# Sequence variation in a minibinder against flagellar FliJ

The target was the flagellar FliJ protein from Gammaproteobacteria.

Target sequence: MASKRSKRIEIVVDLARRAEETAADNFTQAKNALQLAEDQLRDLTQYYQGYVERMQANTRAVKPSELIQTRAFLQQLSVAISGQEHQIALLQQQLQHRQLAWHKSHLKTRSLEDLRTRYIQEEHDADDRLEQKALDEWVAQKRD

Starting binder sequence: PTDAELQAELAETLERVATVVQKAAEGDDSLSMQGAYQAGVRRLVRVLKELPEAEARLAAEASS

All structures and binding effects described here were computed rather than measured, and may be mistaken.

## 1. Glutamine 38 to tyrosine

Mutating binder glutamine 38 to tyrosine left predicted affinity about the same. Gln38, in the second helix, had only grazed target Gln87, whereas the tyrosine lay against that residue and hydrogen-bonded to it. The closer contact brought no evident benefit, and the starting sequence remained the best design so far.

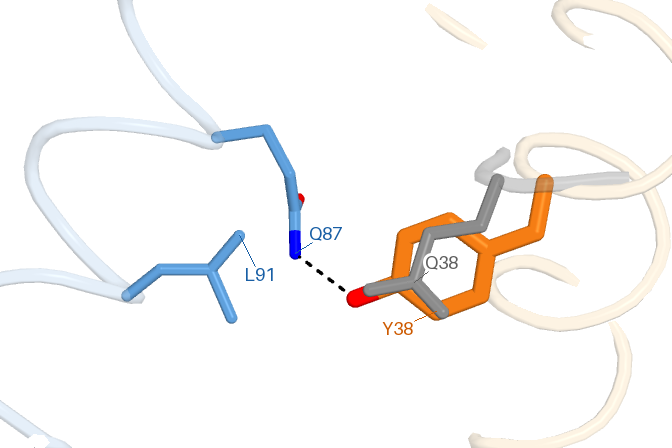
Binder glutamine 38 to tyrosine, with the old side chain in gray, the new one in orange, and target Gln87 and Leu91 in blue. These views use one predicted model apiece and draw its polar contacts as dashes; some don't hold up in repeat predictions, and the text doesn't count them.

## 2. Leucine 10 to lysine

Changing leucine 10 to lysine in the binder's first helix was predicted to destabilize the complex. Leu10 had rested against target Phe73, and with lysine the binder could not be placed reliably. A charged side chain was probably a poor substitute for a compact hydrophobic one beside this ring. Leucine was retained.

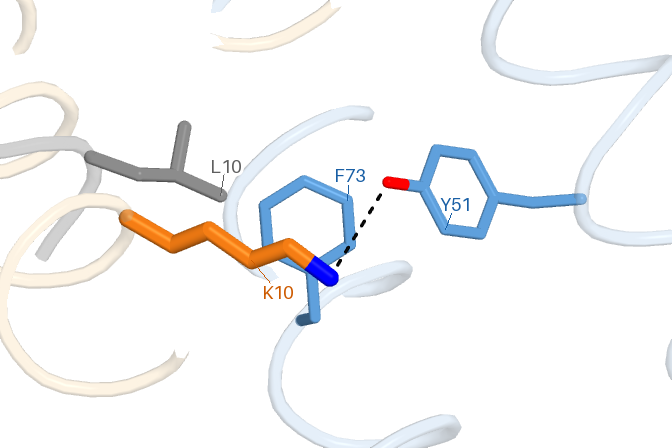
Binder leucine 10 to lysine, shown with target Tyr51 and Phe73.

## 3. Leucine 10 to aspartate

The design carrying leucine 10 to aspartate ranked worse than the best design so far. No dependable bound arrangement emerged, so the explanation is an inference: aspartate offers little nonpolar surface to target Phe73, and its charge is costly to remove from water. Neither charge had matched leucine, and the mutation was dropped.

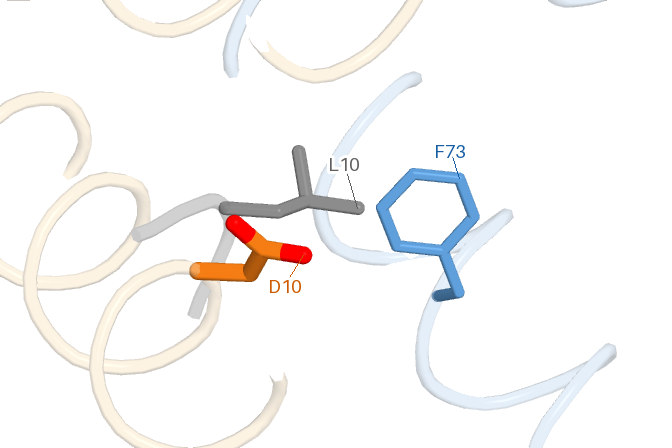
Binder leucine 10 to aspartate, shown with target Phe73.

## 4. Leucine 51 to valine

Mutating leucine 51 to valine, in the binder's second helix, was computed to be roughly neutral. Both side chains made only glancing contact with target Tyr51, suggesting a peripheral position where a shorter hydrophobic residue gave up little. The starting design was kept.

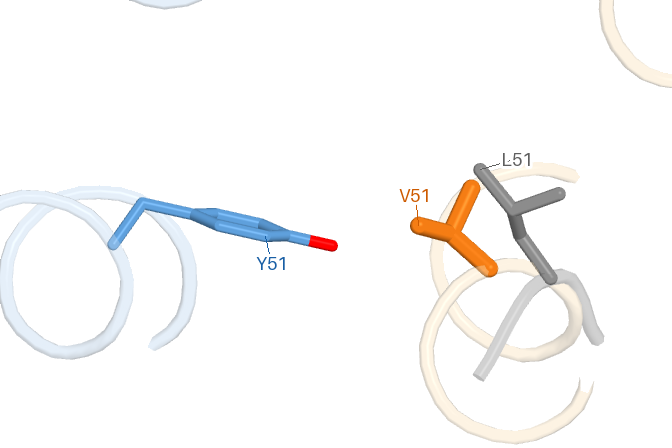
Binder leucine 51 to valine, with target Tyr51.

## 5. Leucine 44 to phenylalanine

Predicted affinity was lower when binder leucine 44 was mutated to phenylalanine. This second-helix leucine had nestled against the target's own Leu44, and the variant had no trustworthy binding geometry. Since both residues are hydrophobic, the larger, rigid ring probably fitted the available space poorly. The mutation was set aside.

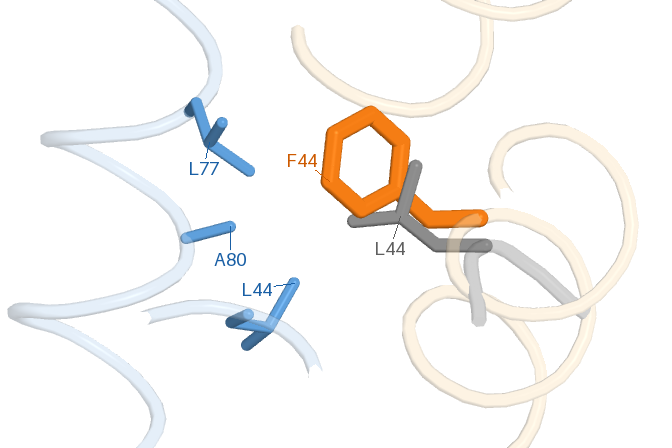
Binder leucine 44 to phenylalanine, with target Leu44, Leu77 and Ala80.

## 6. Valine 41 to isoleucine

Changing valine 41 to isoleucine in the binder's second helix was predicted to stabilize the complex. Both residues lay against target Gln40, and the contact differences appeared nearby. Binder Gln34 gained a hydrogen bond to target Gln87 and binder Val45 came against target Gln40, while binder Tyr37 lost its packing with target Gln84.

Isoleucine keeps valine's branched shape and adds a carbon, which may have filled the interface better and shifted how the helix sat. This became the best design so far, and Ile41 was carried forward.

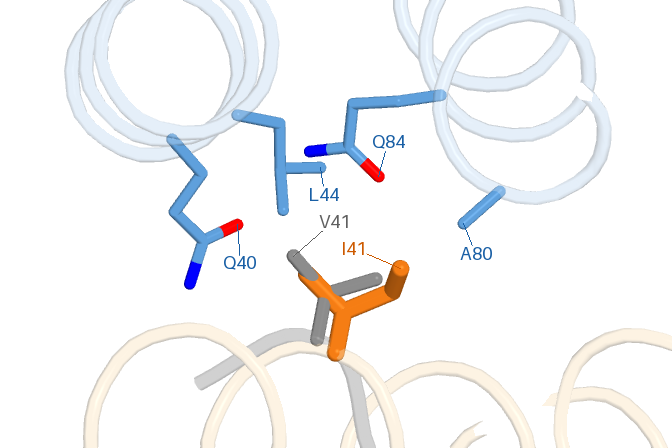
Binder valine 41 to isoleucine, with target Gln40, Leu44, Ala80 and Gln84.

## 7. Leucine 10 to tyrosine

In the Ile41 design, binder leucine 10 to tyrosine was computed to be unfavorable. Leucine's contact with target Phe73 gave way to an uncertain placement of the binder. Although aromatic rings can pair well, tyrosine joined lysine and aspartate in ranking below leucine, suggesting that the site preferred a nonpolar residue of moderate size. Leu10 stayed.

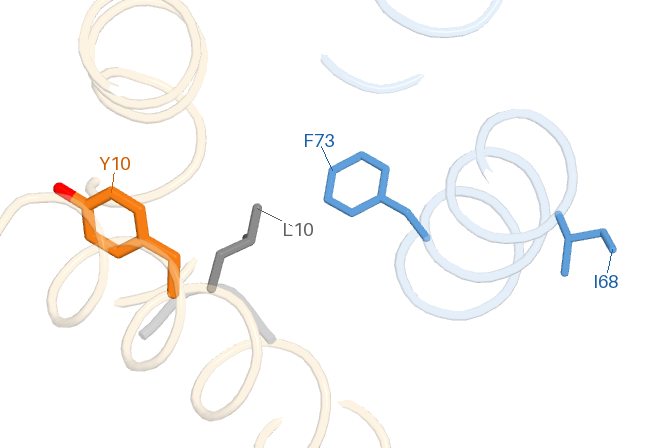
Binder leucine 10 to tyrosine, shown with target Ile68 and Phe73.

## 8. Lysine 49 to tyrosine

With binder lysine 49 mutated to tyrosine, the design ranked worse. Lys49, in the second helix, had brushed target Tyr47, whereas the new ring found no lasting partner on the target. Losing so marginal a contact did not clearly explain the decline. Lysine was kept.

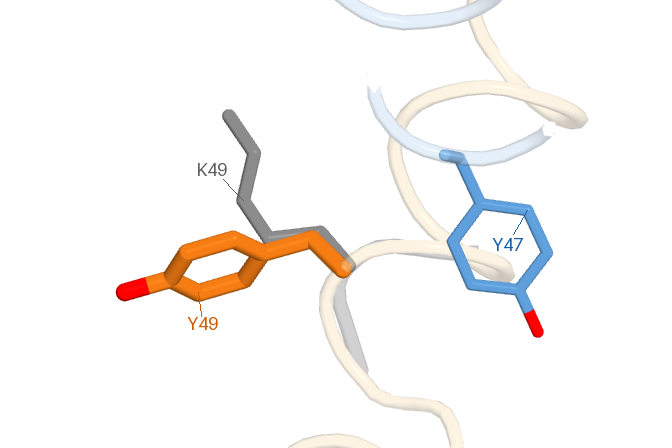
Binder lysine 49 to tyrosine, with target Tyr47.

## 9. Isoleucine 41 to asparagine

Mutating binder isoleucine 41 to asparagine was predicted to destabilize the complex severely. Ile41 had pressed against target Gln40, but the asparagine variant could not be positioned with confidence. Although its partner was a polar residue, this position apparently needed the hydrocarbon surface that valine and isoleucine supplied. A buried amide lacking well-placed hydrogen-bond partners would be costly. Ile41 was retained.

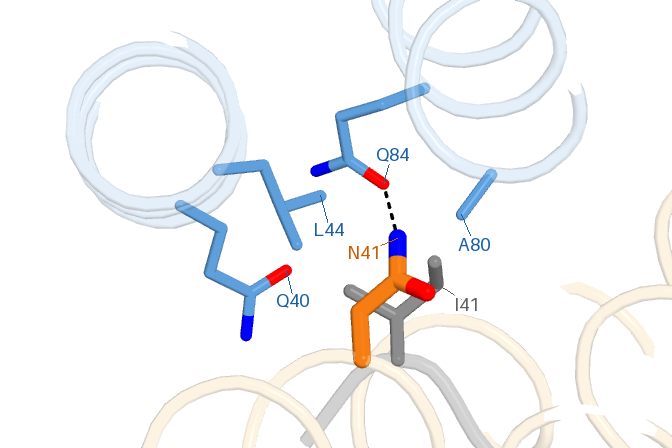
Binder isoleucine 41 to asparagine, with target Gln40, Leu44, Ala80 and Gln84.

## 10. Glutamine 7 to glutamate

Changing glutamine 7 to glutamate in the binder's first helix lowered predicted affinity. Gln7 had no persistent target contact, while glutamate skimmed target Pro64 and Leu67. Elsewhere, binder Ile41 gained packing with target Leu44, and binder Val45 lost its packing with target Gln40. The new charge formed no salt bridge, but these mixed changes gave no clear cause for the result. The mutation was not kept.

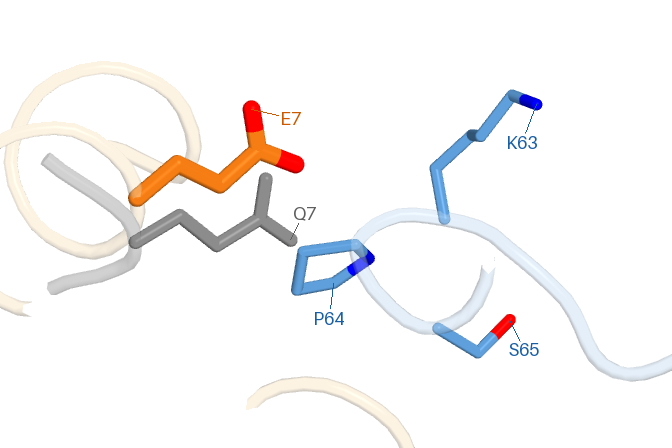
Binder glutamine 7 to glutamate, with target Lys63, Pro64 and Ser65.

## 11. Glutamine 7 to asparagine

Binder glutamine 7 to asparagine was also computed to be unfavorable. Like glutamine, asparagine made no consistent contact with the target, although a backbone hydrogen bond appeared between binder Lys49 and target Tyr47. The contacts did not explain why both a charged and a shorter neutral replacement ranked lower, and Gln7 remained.

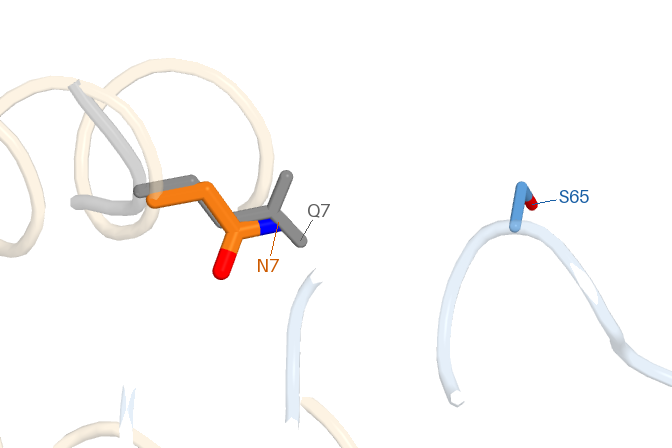
Binder glutamine 7 to asparagine, shown with target Ser65.

## 12. Valine 45 to proline

The design with binder valine 45 mutated to proline ranked far worse than the best design so far. Val45 had sat against target Gln40, Asp43 and Leu44, and no reliable complex was obtained with proline. Proline lacks the backbone amide hydrogen that a helix uses for hydrogen bonding, so it probably distorted the second helix amid its contact residues. The mutation was discarded.

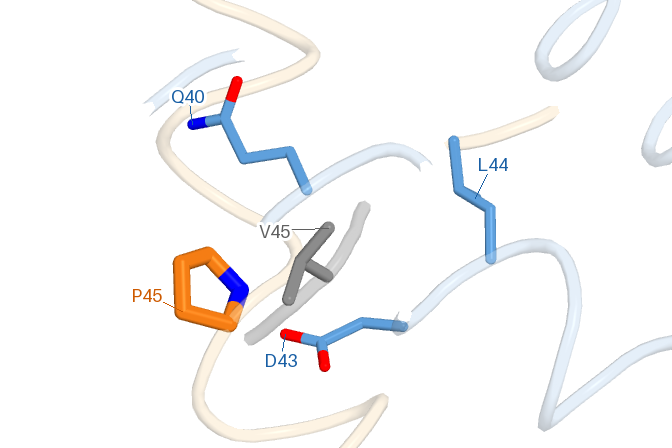
Binder valine 45 to proline, with target Gln40, Asp43 and Leu44.

## 13. Alanine 18 to glycine

Predicted affinity was higher after alanine 18 was mutated to glycine in the binder's first helix. Both residues made only faint contact with target Val79, so the contacts did not account for the gain. Glycine usually weakens a helix, though removing the methyl group might have let neighboring residues settle more comfortably. The design with Gly18 and Ile41 became the best so far.

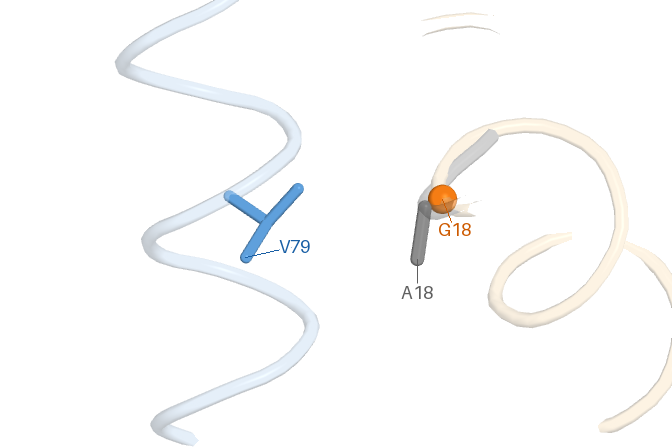
Binder alanine 18 to glycine, shown with target Val79.

## 14. Tyrosine 37 to histidine

Mutating tyrosine 37 to histidine in the binder's second helix was computed to be favorable. Histidine preserved tyrosine's packing against target Gly83 and Gln87 and its hydrogen bond to Gln84, but gave up the bonds to the backbone of Gly83 and Gln84. Meanwhile, Asp29 in the binder's loop gained a hydrogen bond to target His86 and contact with Leu90, and binder Gln34 settled against target Gln87.

The smaller ring may have allowed the loop to approach the target helix. His37 joined Gly18 and Ile41 in the best design so far.

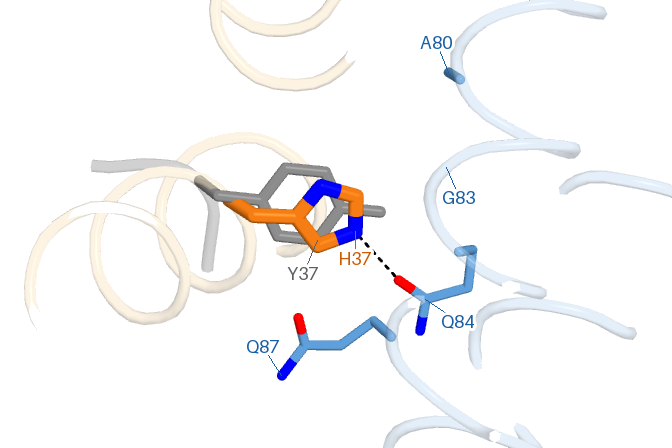
Binder tyrosine 37 to histidine, with target Ala80, Gly83, Gln84 and Gln87.

## 15. Glutamine 34 to methionine

Changing binder glutamine 34 to methionine made little difference to predicted affinity. Gln34, in the second helix, had hydrogen-bonded to target Gln87 and Gln94 while lying against Gln87 and Leu90. Methionine spread across target Gln87, Leu90, Leu91 and Gln94, with a backbone hydrogen bond to Gln87. Broader nonpolar contact seemed to offset the loss of the side-chain amide, and Gln34 was kept.

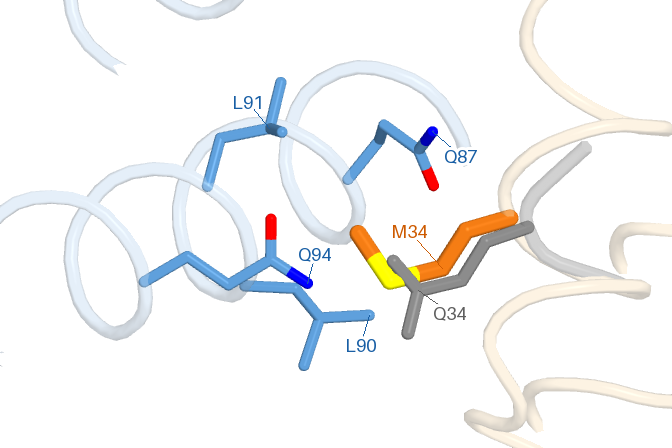
Binder glutamine 34 to methionine, with target Gln87, Leu90, Leu91 and Gln94.

## 16. Histidine 37 to threonine

The design carrying binder histidine 37 to threonine ranked about level with the best so far. Threonine still met target Gln87 but lacked histidine's contact with Gly83 and hydrogen bond to Gln84. Binder Ile41 gained contact with target Ala80, while binder Gln34 lost its hydrogen bond to target Gln87. His37 stayed, but the tie suggested that being smaller than tyrosine mattered more than any particular hydrogen bond.

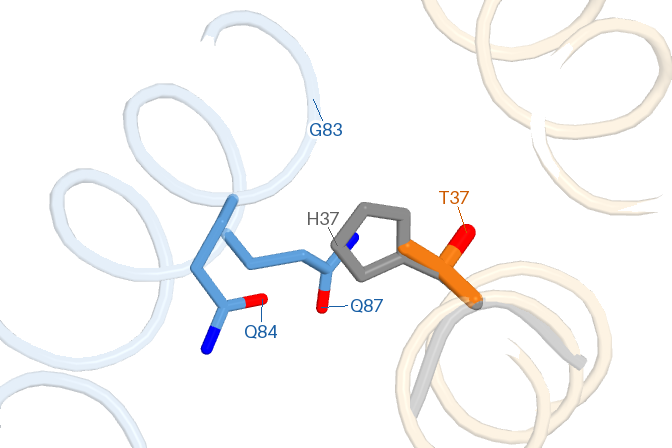
Binder histidine 37 to threonine, with target Gly83, Gln84 and Gln87.

## 17. Aspartate 29 to asparagine

Mutating aspartate 29 to asparagine in the binder's loop was computed to be essentially neutral. Aspartate had hydrogen-bonded to target His86 and rested against His86 and Leu90, whereas asparagine only grazed Leu90. Binder Gln34 also lost its hydrogen bond to target Gln87. These polar interactions apparently contributed little, perhaps because water competed for them. Asp29 was retained.

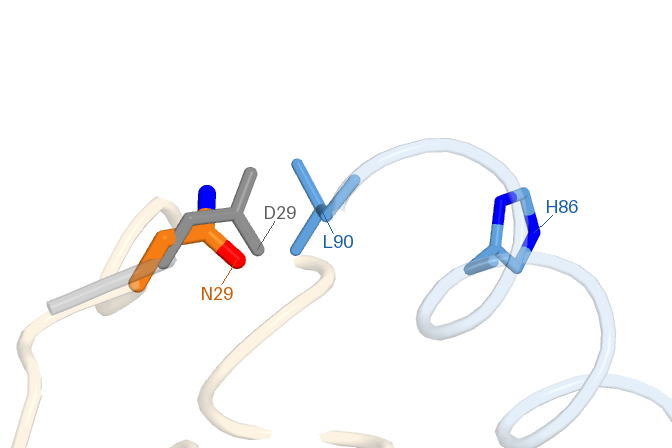
Binder aspartate 29 to asparagine, shown with target His86 and Leu90.

## 18. Leucine 48 to tyrosine

Changing leucine 48 to tyrosine in the binder's second helix was predicted to destabilize the complex. Leucine had contacted target Tyr47 and Phe73. Tyrosine kept Tyr47 and reached target Leu44 and Leu77, but left Phe73. Binder Val45 also gained packing with target Asp43, while binder Asp29 lost its packing with target Leu90. The bulkier ring may have shifted the helix, its new contacts failing to compensate for Phe73. Leu48 was kept.

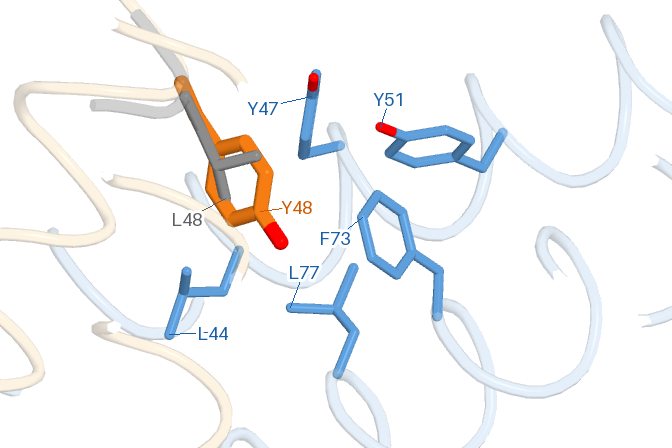
Binder leucine 48 to tyrosine, with target Leu44, Tyr47, Tyr51, Phe73 and Leu77.

## The best design and what the predictions favor

Design 14 was the best overall and ranked far better than the start. It combined valine 41 to isoleucine, alanine 18 to glycine and tyrosine 37 to histidine, and its interface was predicted with confidence.

Final binder sequence: PTDAELQAELAETLERVGTVVQKAAEGDDSLSMQGAHQAGIRRLVRVLKELPEAEARLAAEASS

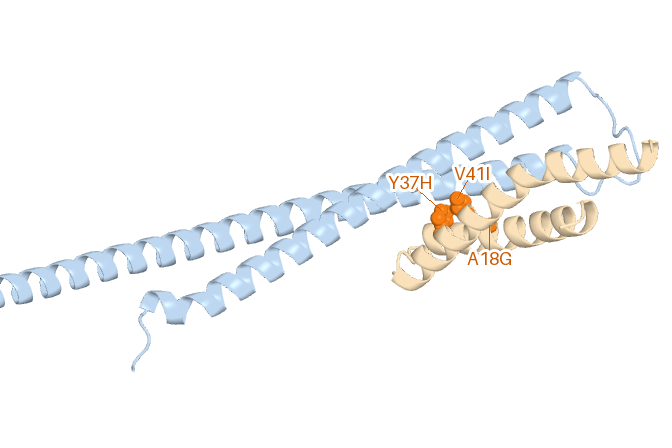
The whole final complex, with the target in pale blue, the binder in pale orange and the side chains that differ from the start as orange spheres.

The predictions favor a binder that presents medium-sized aliphatic side chains to the FliJ helices. On the binder's first helix, Leu10 and Leu14 met target Phe73, with Leu14 also reaching Gln76. Binder Val17 covered target Ala80, and binder Val21 covered Val79 and Gly83, although positions 14, 17 and 21 were never varied. On the second helix, Ile41, Leu44 and Val45 gathered around target Leu44, while binder Leu48 bridged target Tyr47 and Phe73. Among the residues tried, leucine was preferred at positions 10, 44 and 48, isoleucine at 41 and valine at 45.

Beside this core, the predictions favor glycine over alanine at binder position 18 and a residue smaller than tyrosine at 37. The region facing target His86 to Gln94 was more permissive: asparagine at 29, methionine at 34 and tyrosine at 38 altered hydrogen bonds with little change in predicted affinity.

The predictions argue against charge at binder position 10, a small polar residue at 41, proline within the second helix and aromatic rings at 10, 44, 48 or 49. They also favor keeping Gln7 and Lys49, even though neither made much contact with the target.